Scientist: The target is the flagellar export chaperone FlgN from Gammaproteobacteria.

Its sequence is: MAEQEQKNVQLAKLLNQQKLRLQQMLSLLGEELEAIKVRNGELLVQLIEKKELQLEAIRNADSAFNNDASIDVINHTPELKDLQREINELLEQCQTQNEVCYLAATQNQVAVEQVKNLLIGGSKNTTYNEKGLKSSSGSLSRGLKA

The starting minibinder is: SEEALEELAEAFIELVAYRDQMPGASFREKMRFFIEEISGSNMFLKIMFGEDDEGFSDEEIDRIIEEALKKKKQ

Predicted starting complex, target first:
Amino acid sequence: MAEQEQKNVQLAKLLNQQKLRLQQMLSLLGEELEAIKVRNGELLVQLIEKKELQLEAIRNADSAFNNDASIDVINHTPELKDLQREINELLEQCQTQNEVCYLAATQNQVAVEQVKNLLIGGSKNTTYNEKGLKSSSGSLSRGLKA
Amino acid sequence: SEEALEELAEAFIELVAYRDQMPGASFREKMRFFIEEISGSNMFLKIMFGEDDEGFSDEEIDRIIEEALKKKKQ
Repeated sequence: MAEQEQKNVQLAKLLNQQKLRLQQMLSLLGEELEAIKVRNGELLVQLIEKKELQLEAIRNADSAFNNDASIDVINHTPELKDLQREINELLEQCQTQNEVCYLAATQNQVAVEQVKNLLIGGSKNTTYNEKGLKSSSGSLSRGLKA
Repeated sequence: SEEALEELAEAFIELVAYRDQMPGASFREKMRFFIEEISGSNMFLKIMFGEDDEGFSDEEIDRIIEEALKKKKQ
């Protein structure tokens, strides 16, 4: 009993700390969108560095509770399950914000014009399309690396 | 380096599409998607902002952002 309760307290601490990290990431993504809109490249470089550090912190912390034993405890403990749900909601909010930032950035830069030209040219001709998603024909498609 | 940006853009779109097809993803899988998506977009931004370049006008950017938000809503 005392051992299980102490484990629950430790997991709650780890999950709450991860929530804080995700809230910070969400804030960084909001700042990033604004920096993209005003084309503040200096701020963007700073934000990119902060995001890398924050992402590494999130990744490292994840290993502490994303294992079979801890997940089993979380699923059977209502308080911890609520924290897991809150984390999932933050993940979704960050992913949504990140997609907006990504699309805005692809449209804001010179390289975006070339991607746009490829898309327009591709829609014009179907010779390579659909499955030319290259993941089937090209080795460069293993986006695991990207 | 423009080829690298095109590859990253395609990979990101594929990753998001794959994630959207897995509404029952586990807690572990959701974190993995999150990490991969943030890492990929961050790498894309690092490459794009390596040098100053011309971009779209403010009006074009606003329109694109509006379309992206509308698309996400679907």

All structures and binding outcomes here are predictions from modelled complexes, not measurements.

What happens with Val16 to Ala and Ile35 to Leu in the binder?

Colleague: Computed binding goes down, so neither mutation stays. Val16 rests against target Glu99, which the shorter alanine hardly reaches. Ile35 lies against target Leu55 and Arg59, while leucine keeps only Arg59. Either loss of packing could be responsible.

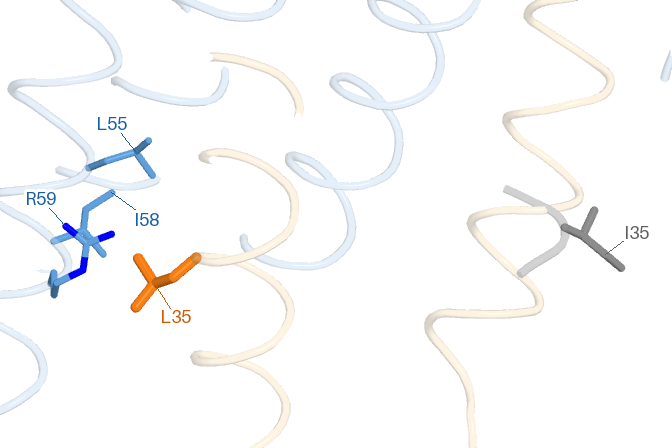
Ile35 to Leu near target Leu55, Ile58 and Arg59, with the old side chain gray, the new one orange and target residues blue. Each close-up shows one of several predicted models, with close polar atoms joined by dashes; the text counts only contacts that most of the models share.

Scientist: What about Ile61 to Val with Lys72 to Gln, in the binder's third helix?

Colleague: Predicted binding is about the same, and the parent sequence stands. Position 61 has no steady target contact either way. Glutamine gives up Lys72's contact with target Thr96 and its salt bridge to Glu99, which suggests these contribute little.

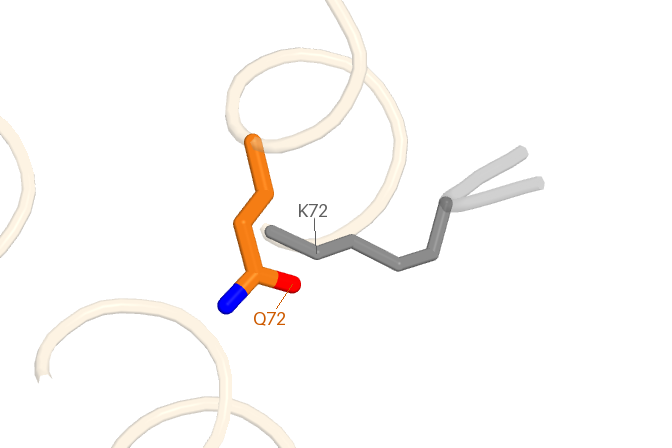
Lys72 to Gln, with no target residue close enough to draw.

Scientist: And Phe34 to Met with Ser41 to Tyr, in the second helix?

Colleague: That mutant is a poorer predicted binder and is set aside. Phe34 sits among target Leu22, Ile58, Leu91, Cys94 and Gln95, a largely hydrophobic patch, and methionine loses Leu22. Tyrosine trades Ser41's hydrogen bond to target Asn98 for bonds to Glu32 and the Cys101 backbone. The binder also moves, so the cost could come from either site.

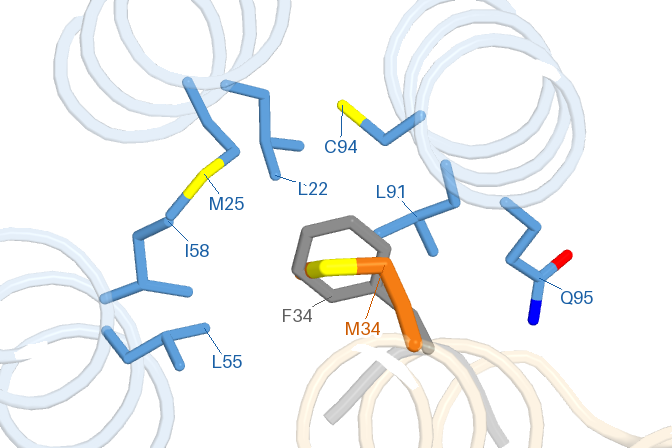
Phe34 to Met among target Leu22, Ile58, Leu91 and Cys94.

Scientist: How does Glu2 to Leu fare, at the start of the first helix?

Colleague: Predicted affinity increases, and Leu2 enters the parent sequence. The binder settles differently, but neither residue touches the target steadily, so contacts don't explain the gain.

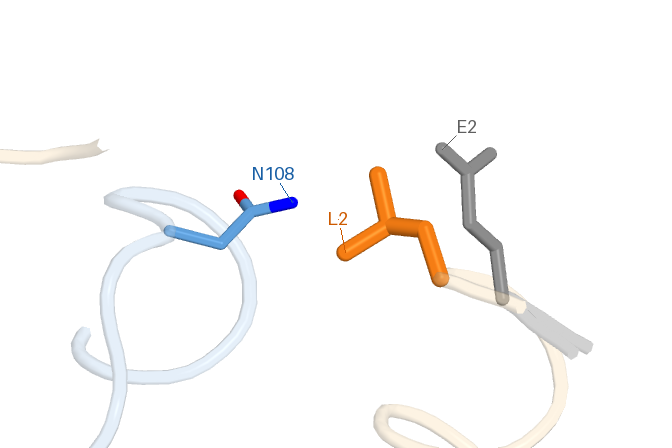
Glu2 to Leu, with target Asn108.

Scientist: What does Ser39 to Gln do?

Colleague: Computed binding holds level, so it isn't adopted. Serine only grazes target Leu55, whereas the longer glutamine lies against it. Meanwhile, binder Ile38 loses target Met25, and binder Asn42 loses its hydrogen bond to the target's Ile48 backbone, perhaps offsetting that contact.

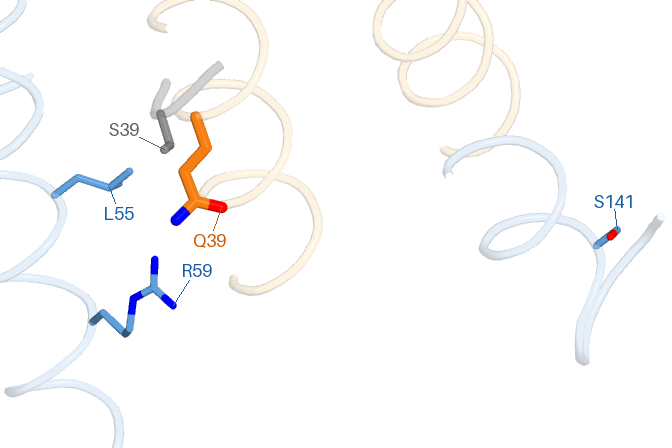
Ser39 to Gln near target Leu55 and Arg59.

Scientist: And Phe12 to Tyr, in the first helix?

Colleague: There is no real change in predicted affinity, and the parent sequence keeps phenylalanine. Both rings contact target Glu99 and Tyr102. The added hydroxyl hydrogen-bonds to target Asn98, but binder Val16 slips off Glu99.

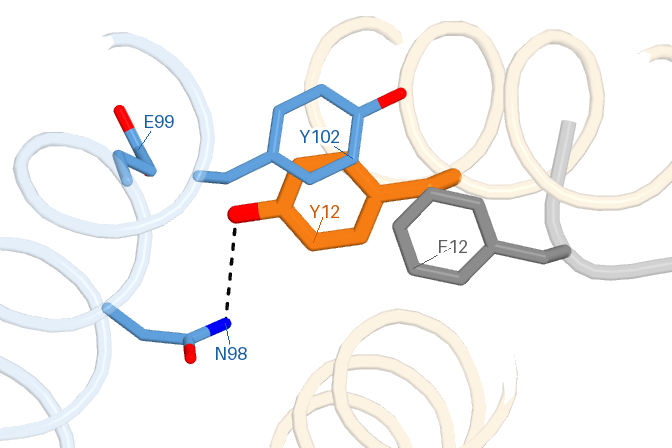
Phe12 to Tyr beside target Asn98, Glu99 and Tyr102.

Scientist: What about Ile13 to Met with Glu37 to Asn?

Colleague: Predicted binding is far weaker, so both are dropped. Neither residue at 13 makes steady contact. Asparagine at 37 removes a negative charge near target Glu99 and hydrogen-bonds to Gln95, which looks favorable locally. However, the binder shifts: its Phe34 loses target Ile58, its Ile38 loses Met25, and its Asn42 loses the Ile48 backbone bond. That disturbance may contribute, though the last two losses were tolerated with Gln39.

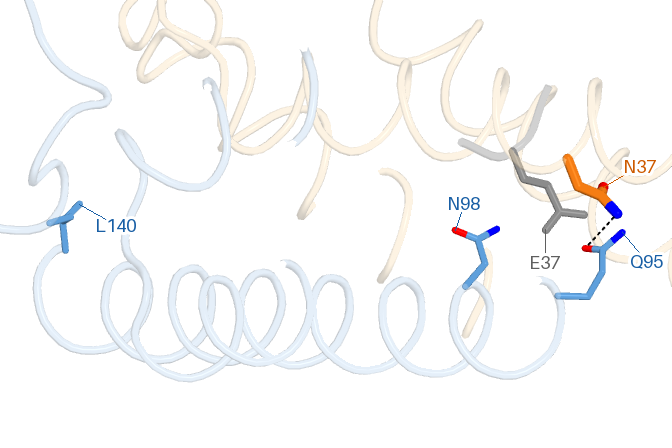
Glu37 to Asn near target Gln95 and Asn98.

Scientist: Suppose the second helix takes Phe34 to Met, Asn42 to Ser and Lys46 to Tyr.

Colleague: The modelled interface deteriorates, and none is kept. Methionine misses target Met25 and Leu55, which Phe34 reaches in this parent sequence. Ser42 still hydrogen-bonds to target Lys51, but not to the Ile48 backbone. Tyr46 touches target Val45 and Ile48 but forfeits lysine's salt bridge to Glu52. Both Met34 mutants fare worse, hinting that the patch prefers a broad ring, though neither isolates that mutation.

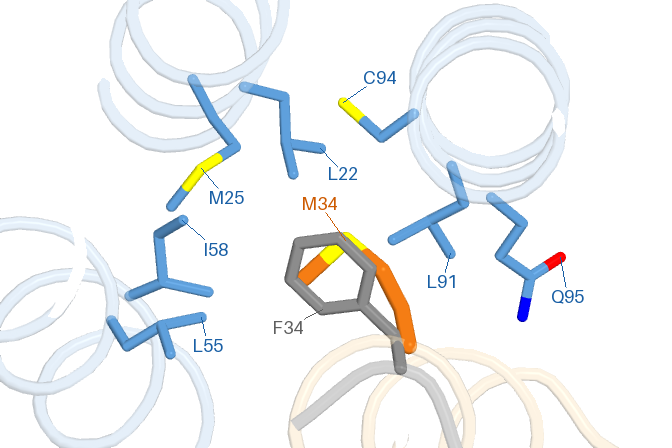
Phe34 to Met, with target Leu22, Met25, Leu55, Ile58 and Leu91.

Scientist: What if Phe12 to Tyr and Ser39 to Gln come together with Glu67 to Arg?

Colleague: This is a better predicted binder, and all three join the parent sequence. Tyr12 hydrogen-bonds to target Asn98 and stays against Tyr102. Gln39 lies along target Leu55 and now hydrogen-bonds to Arg59. Position 67, in the third helix, has no steady contact before or after. The first two mutations were neutral separately, so the gain may come from their combination or indirectly from Arg67.

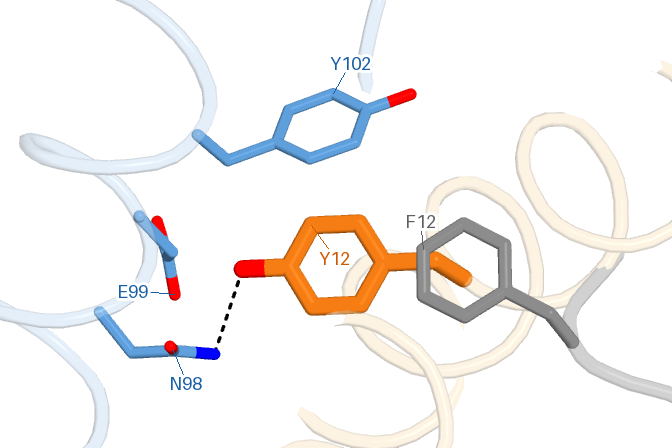
Phe12 to Tyr, with target Asn98, Glu99 and Tyr102.

Scientist: How about Ile13 to Glu with Asn42 to Ser?

Colleague: Predicted binding is essentially unchanged, so the parent sequence stays. Ile13 scarcely meets target Tyr102, while glutamate rests against it and forms a hydrogen bond. Ser42 keeps the bond to target Lys51 but loses asparagine's packing and its bond to the Ile48 backbone. A gain and a loss may be cancelling.

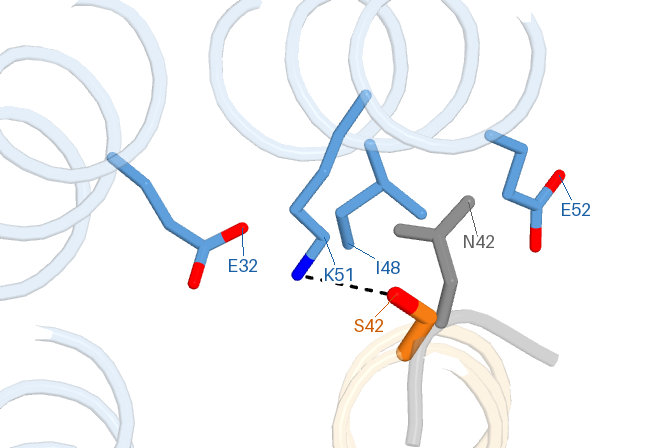
Asn42 to Ser near target Ile48, Lys51 and Glu52.

Scientist: And Ile13 to Glu with Arg28 to Lys?

Colleague: Computed binding goes up, and both carry forward. Glu13 again bonds to target Tyr102, this time with binder Asn42 intact. Lys28, in the second helix, preserves arginine's salt bridge to target Asp68 and makes a backbone hydrogen bond with Asn66 in the same loop. Binder Phe27 also gains target Asn66, and Phe34 gains Leu55. Neither mutation appears alone, so credit can't be divided.

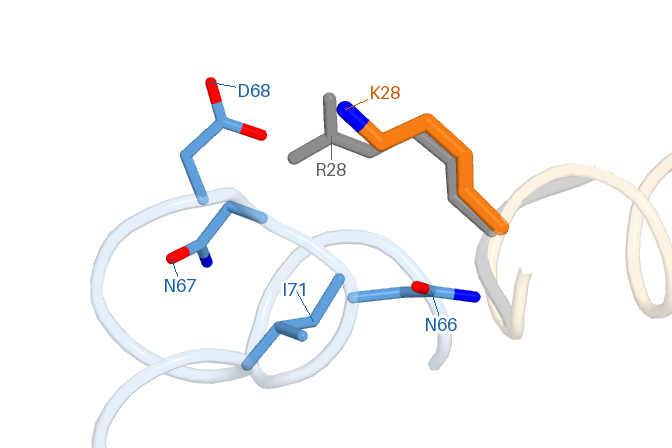
Arg28 to Lys beside target Asn66, Asn67, Asp68 and Ile71.

Scientist: What comes of Ile65 to Val and Leu69 to Tyr, in the third helix?

Colleague: Predicted affinity hardly moves, and neither is retained. Ile65 touches target Val110 and Leu69 touches target Leu144, while their replacements make no steady contact. Both had different partners in the starting model, so this helix probably has no firm hold.

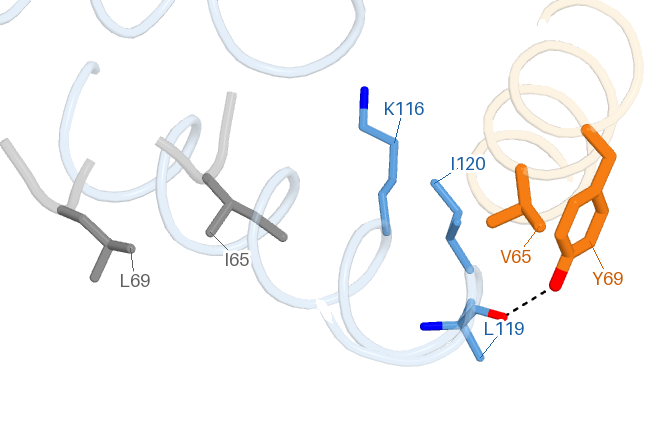
Ile65 to Val and Leu69 to Tyr, with target Lys116, Leu119 and Ile120.

Scientist: And Glu60 to Lys, in that same helix?

Colleague: Computed binding stays where it was, as does the parent sequence. Neither side chain engages the target steadily, which may be why reversing the charge matters little.

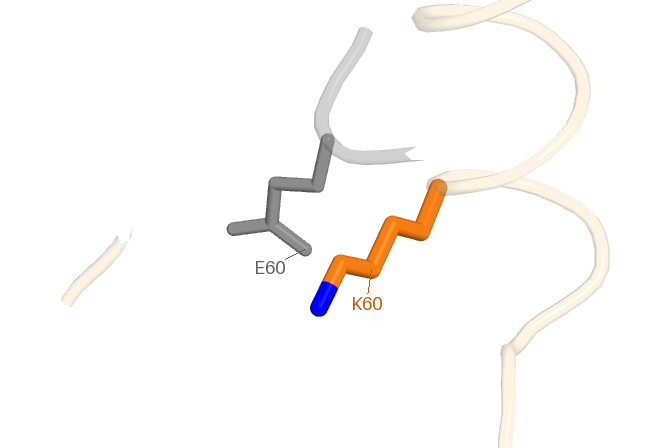
Glu60 to Lys, with no target residue near enough to show.

Scientist: What does Ser41 to Asp do?

Colleague: Predicted affinity decreases sharply, so serine stays. Aspartate gains a salt bridge to target Lys51, but loses serine's hydrogen bond to Asn98 and sits near the negative Glu32. Binder Met48 and Phe49 also pull away from target Ala105. Repulsion and the cost of stripping water from a carboxylate probably outweigh the new bridge.

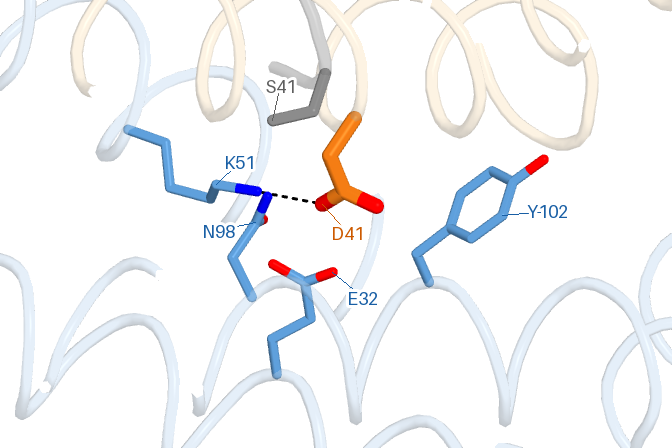
Ser41 to Asp among target Glu32, Lys51, Asn98 and Tyr102.

Scientist: What about Asp20 to Arg with Ser57 to Ala?

Colleague: The modelled interface improves, and the parent sequence takes both. Asp20, in the first helix, has no steady contact, but the long, positive arginine forms a salt bridge with target Glu99. Position 57, in a loop, makes no steady contact either way. The bridge is the likelier cause, though it isn't isolated.

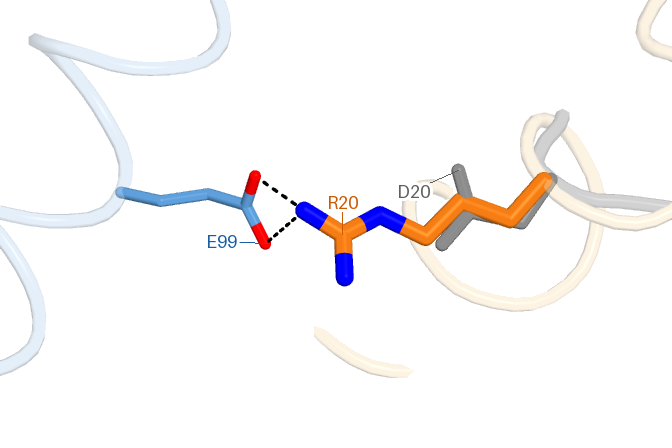
Asp20 to Arg beside target Glu99.

Scientist: And Tyr12 to His with Arg20 to Tyr?

Colleague: Predicted binding is weaker, so both are discarded. Histidine stays against target Tyr102 but hydrogen-bonds to Glu99 instead of Asn98. Tyr20 loses the Glu99 salt bridge and finds no other partner. That fits a useful role for Arg20, although His12 may share the blame.

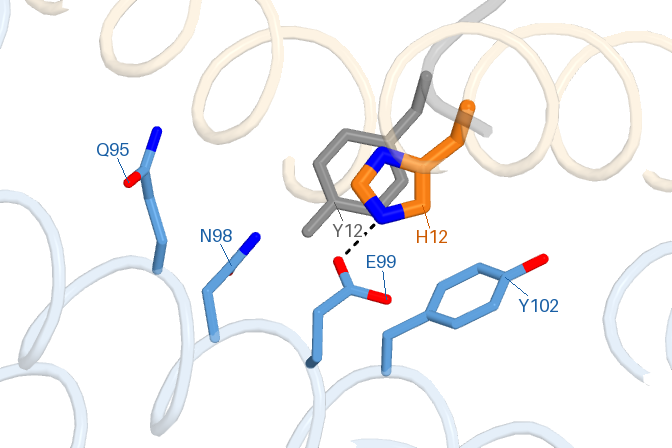
Tyr12 to His near target Asn98, Glu99 and Tyr102.

Scientist: Which design comes out best overall?

Colleague: The one carrying Leu2, Tyr12, Glu13, Arg20, Lys28, Gln39, Ala57 and Arg67. It is a far better predicted binder than the start, with a confidently modelled interface.

Its sequence is: SLEALEELAEAYEELVAYRRQMPGASFKEKMRFFIEEIQGSNMFLKIMFGEDDEGFADEEIDRIIERALKKKKQ

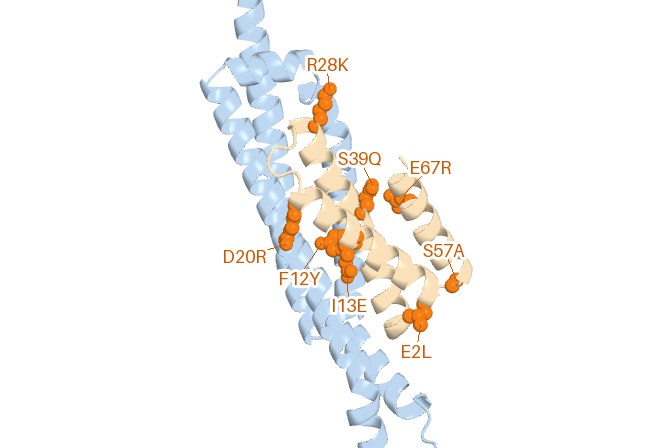
The final complex, with the target pale blue, the binder pale orange and side chains that differ from the start as orange spheres.

Scientist: So what does this target want from a binder?

Colleague: The predictions favor a hydrophobic face on the binder's second helix. Phe34 covers the target patch around Leu22, Ile58 and Leu91, supported by Met31, Ile35 and Ile38. Binder Phe27 meets target Phe65 and Ile87, while Phe44, Leu45, Met48 and Phe49 extend the other end.

Polar residues complete that helix: a small, neutral Ser41 for target Asn98, Asn42 for target Lys51 and the Ile48 backbone, and lysines at 28 and 46 for target Asp68 and Glu52. On the first helix, the models favor Tyr12 and Glu13 against target Tyr102, and arginines at 19 and 20 facing target Glu99. The third helix appears to contribute little direct contact.

Above all, the predictions argue against aspartate at 41. Less certainly, because those mutations came in groups, they disfavor losing the ring at 34, trimming packing at 16 and 35, removing the charge at 20, or pairing Met13 with Asn37.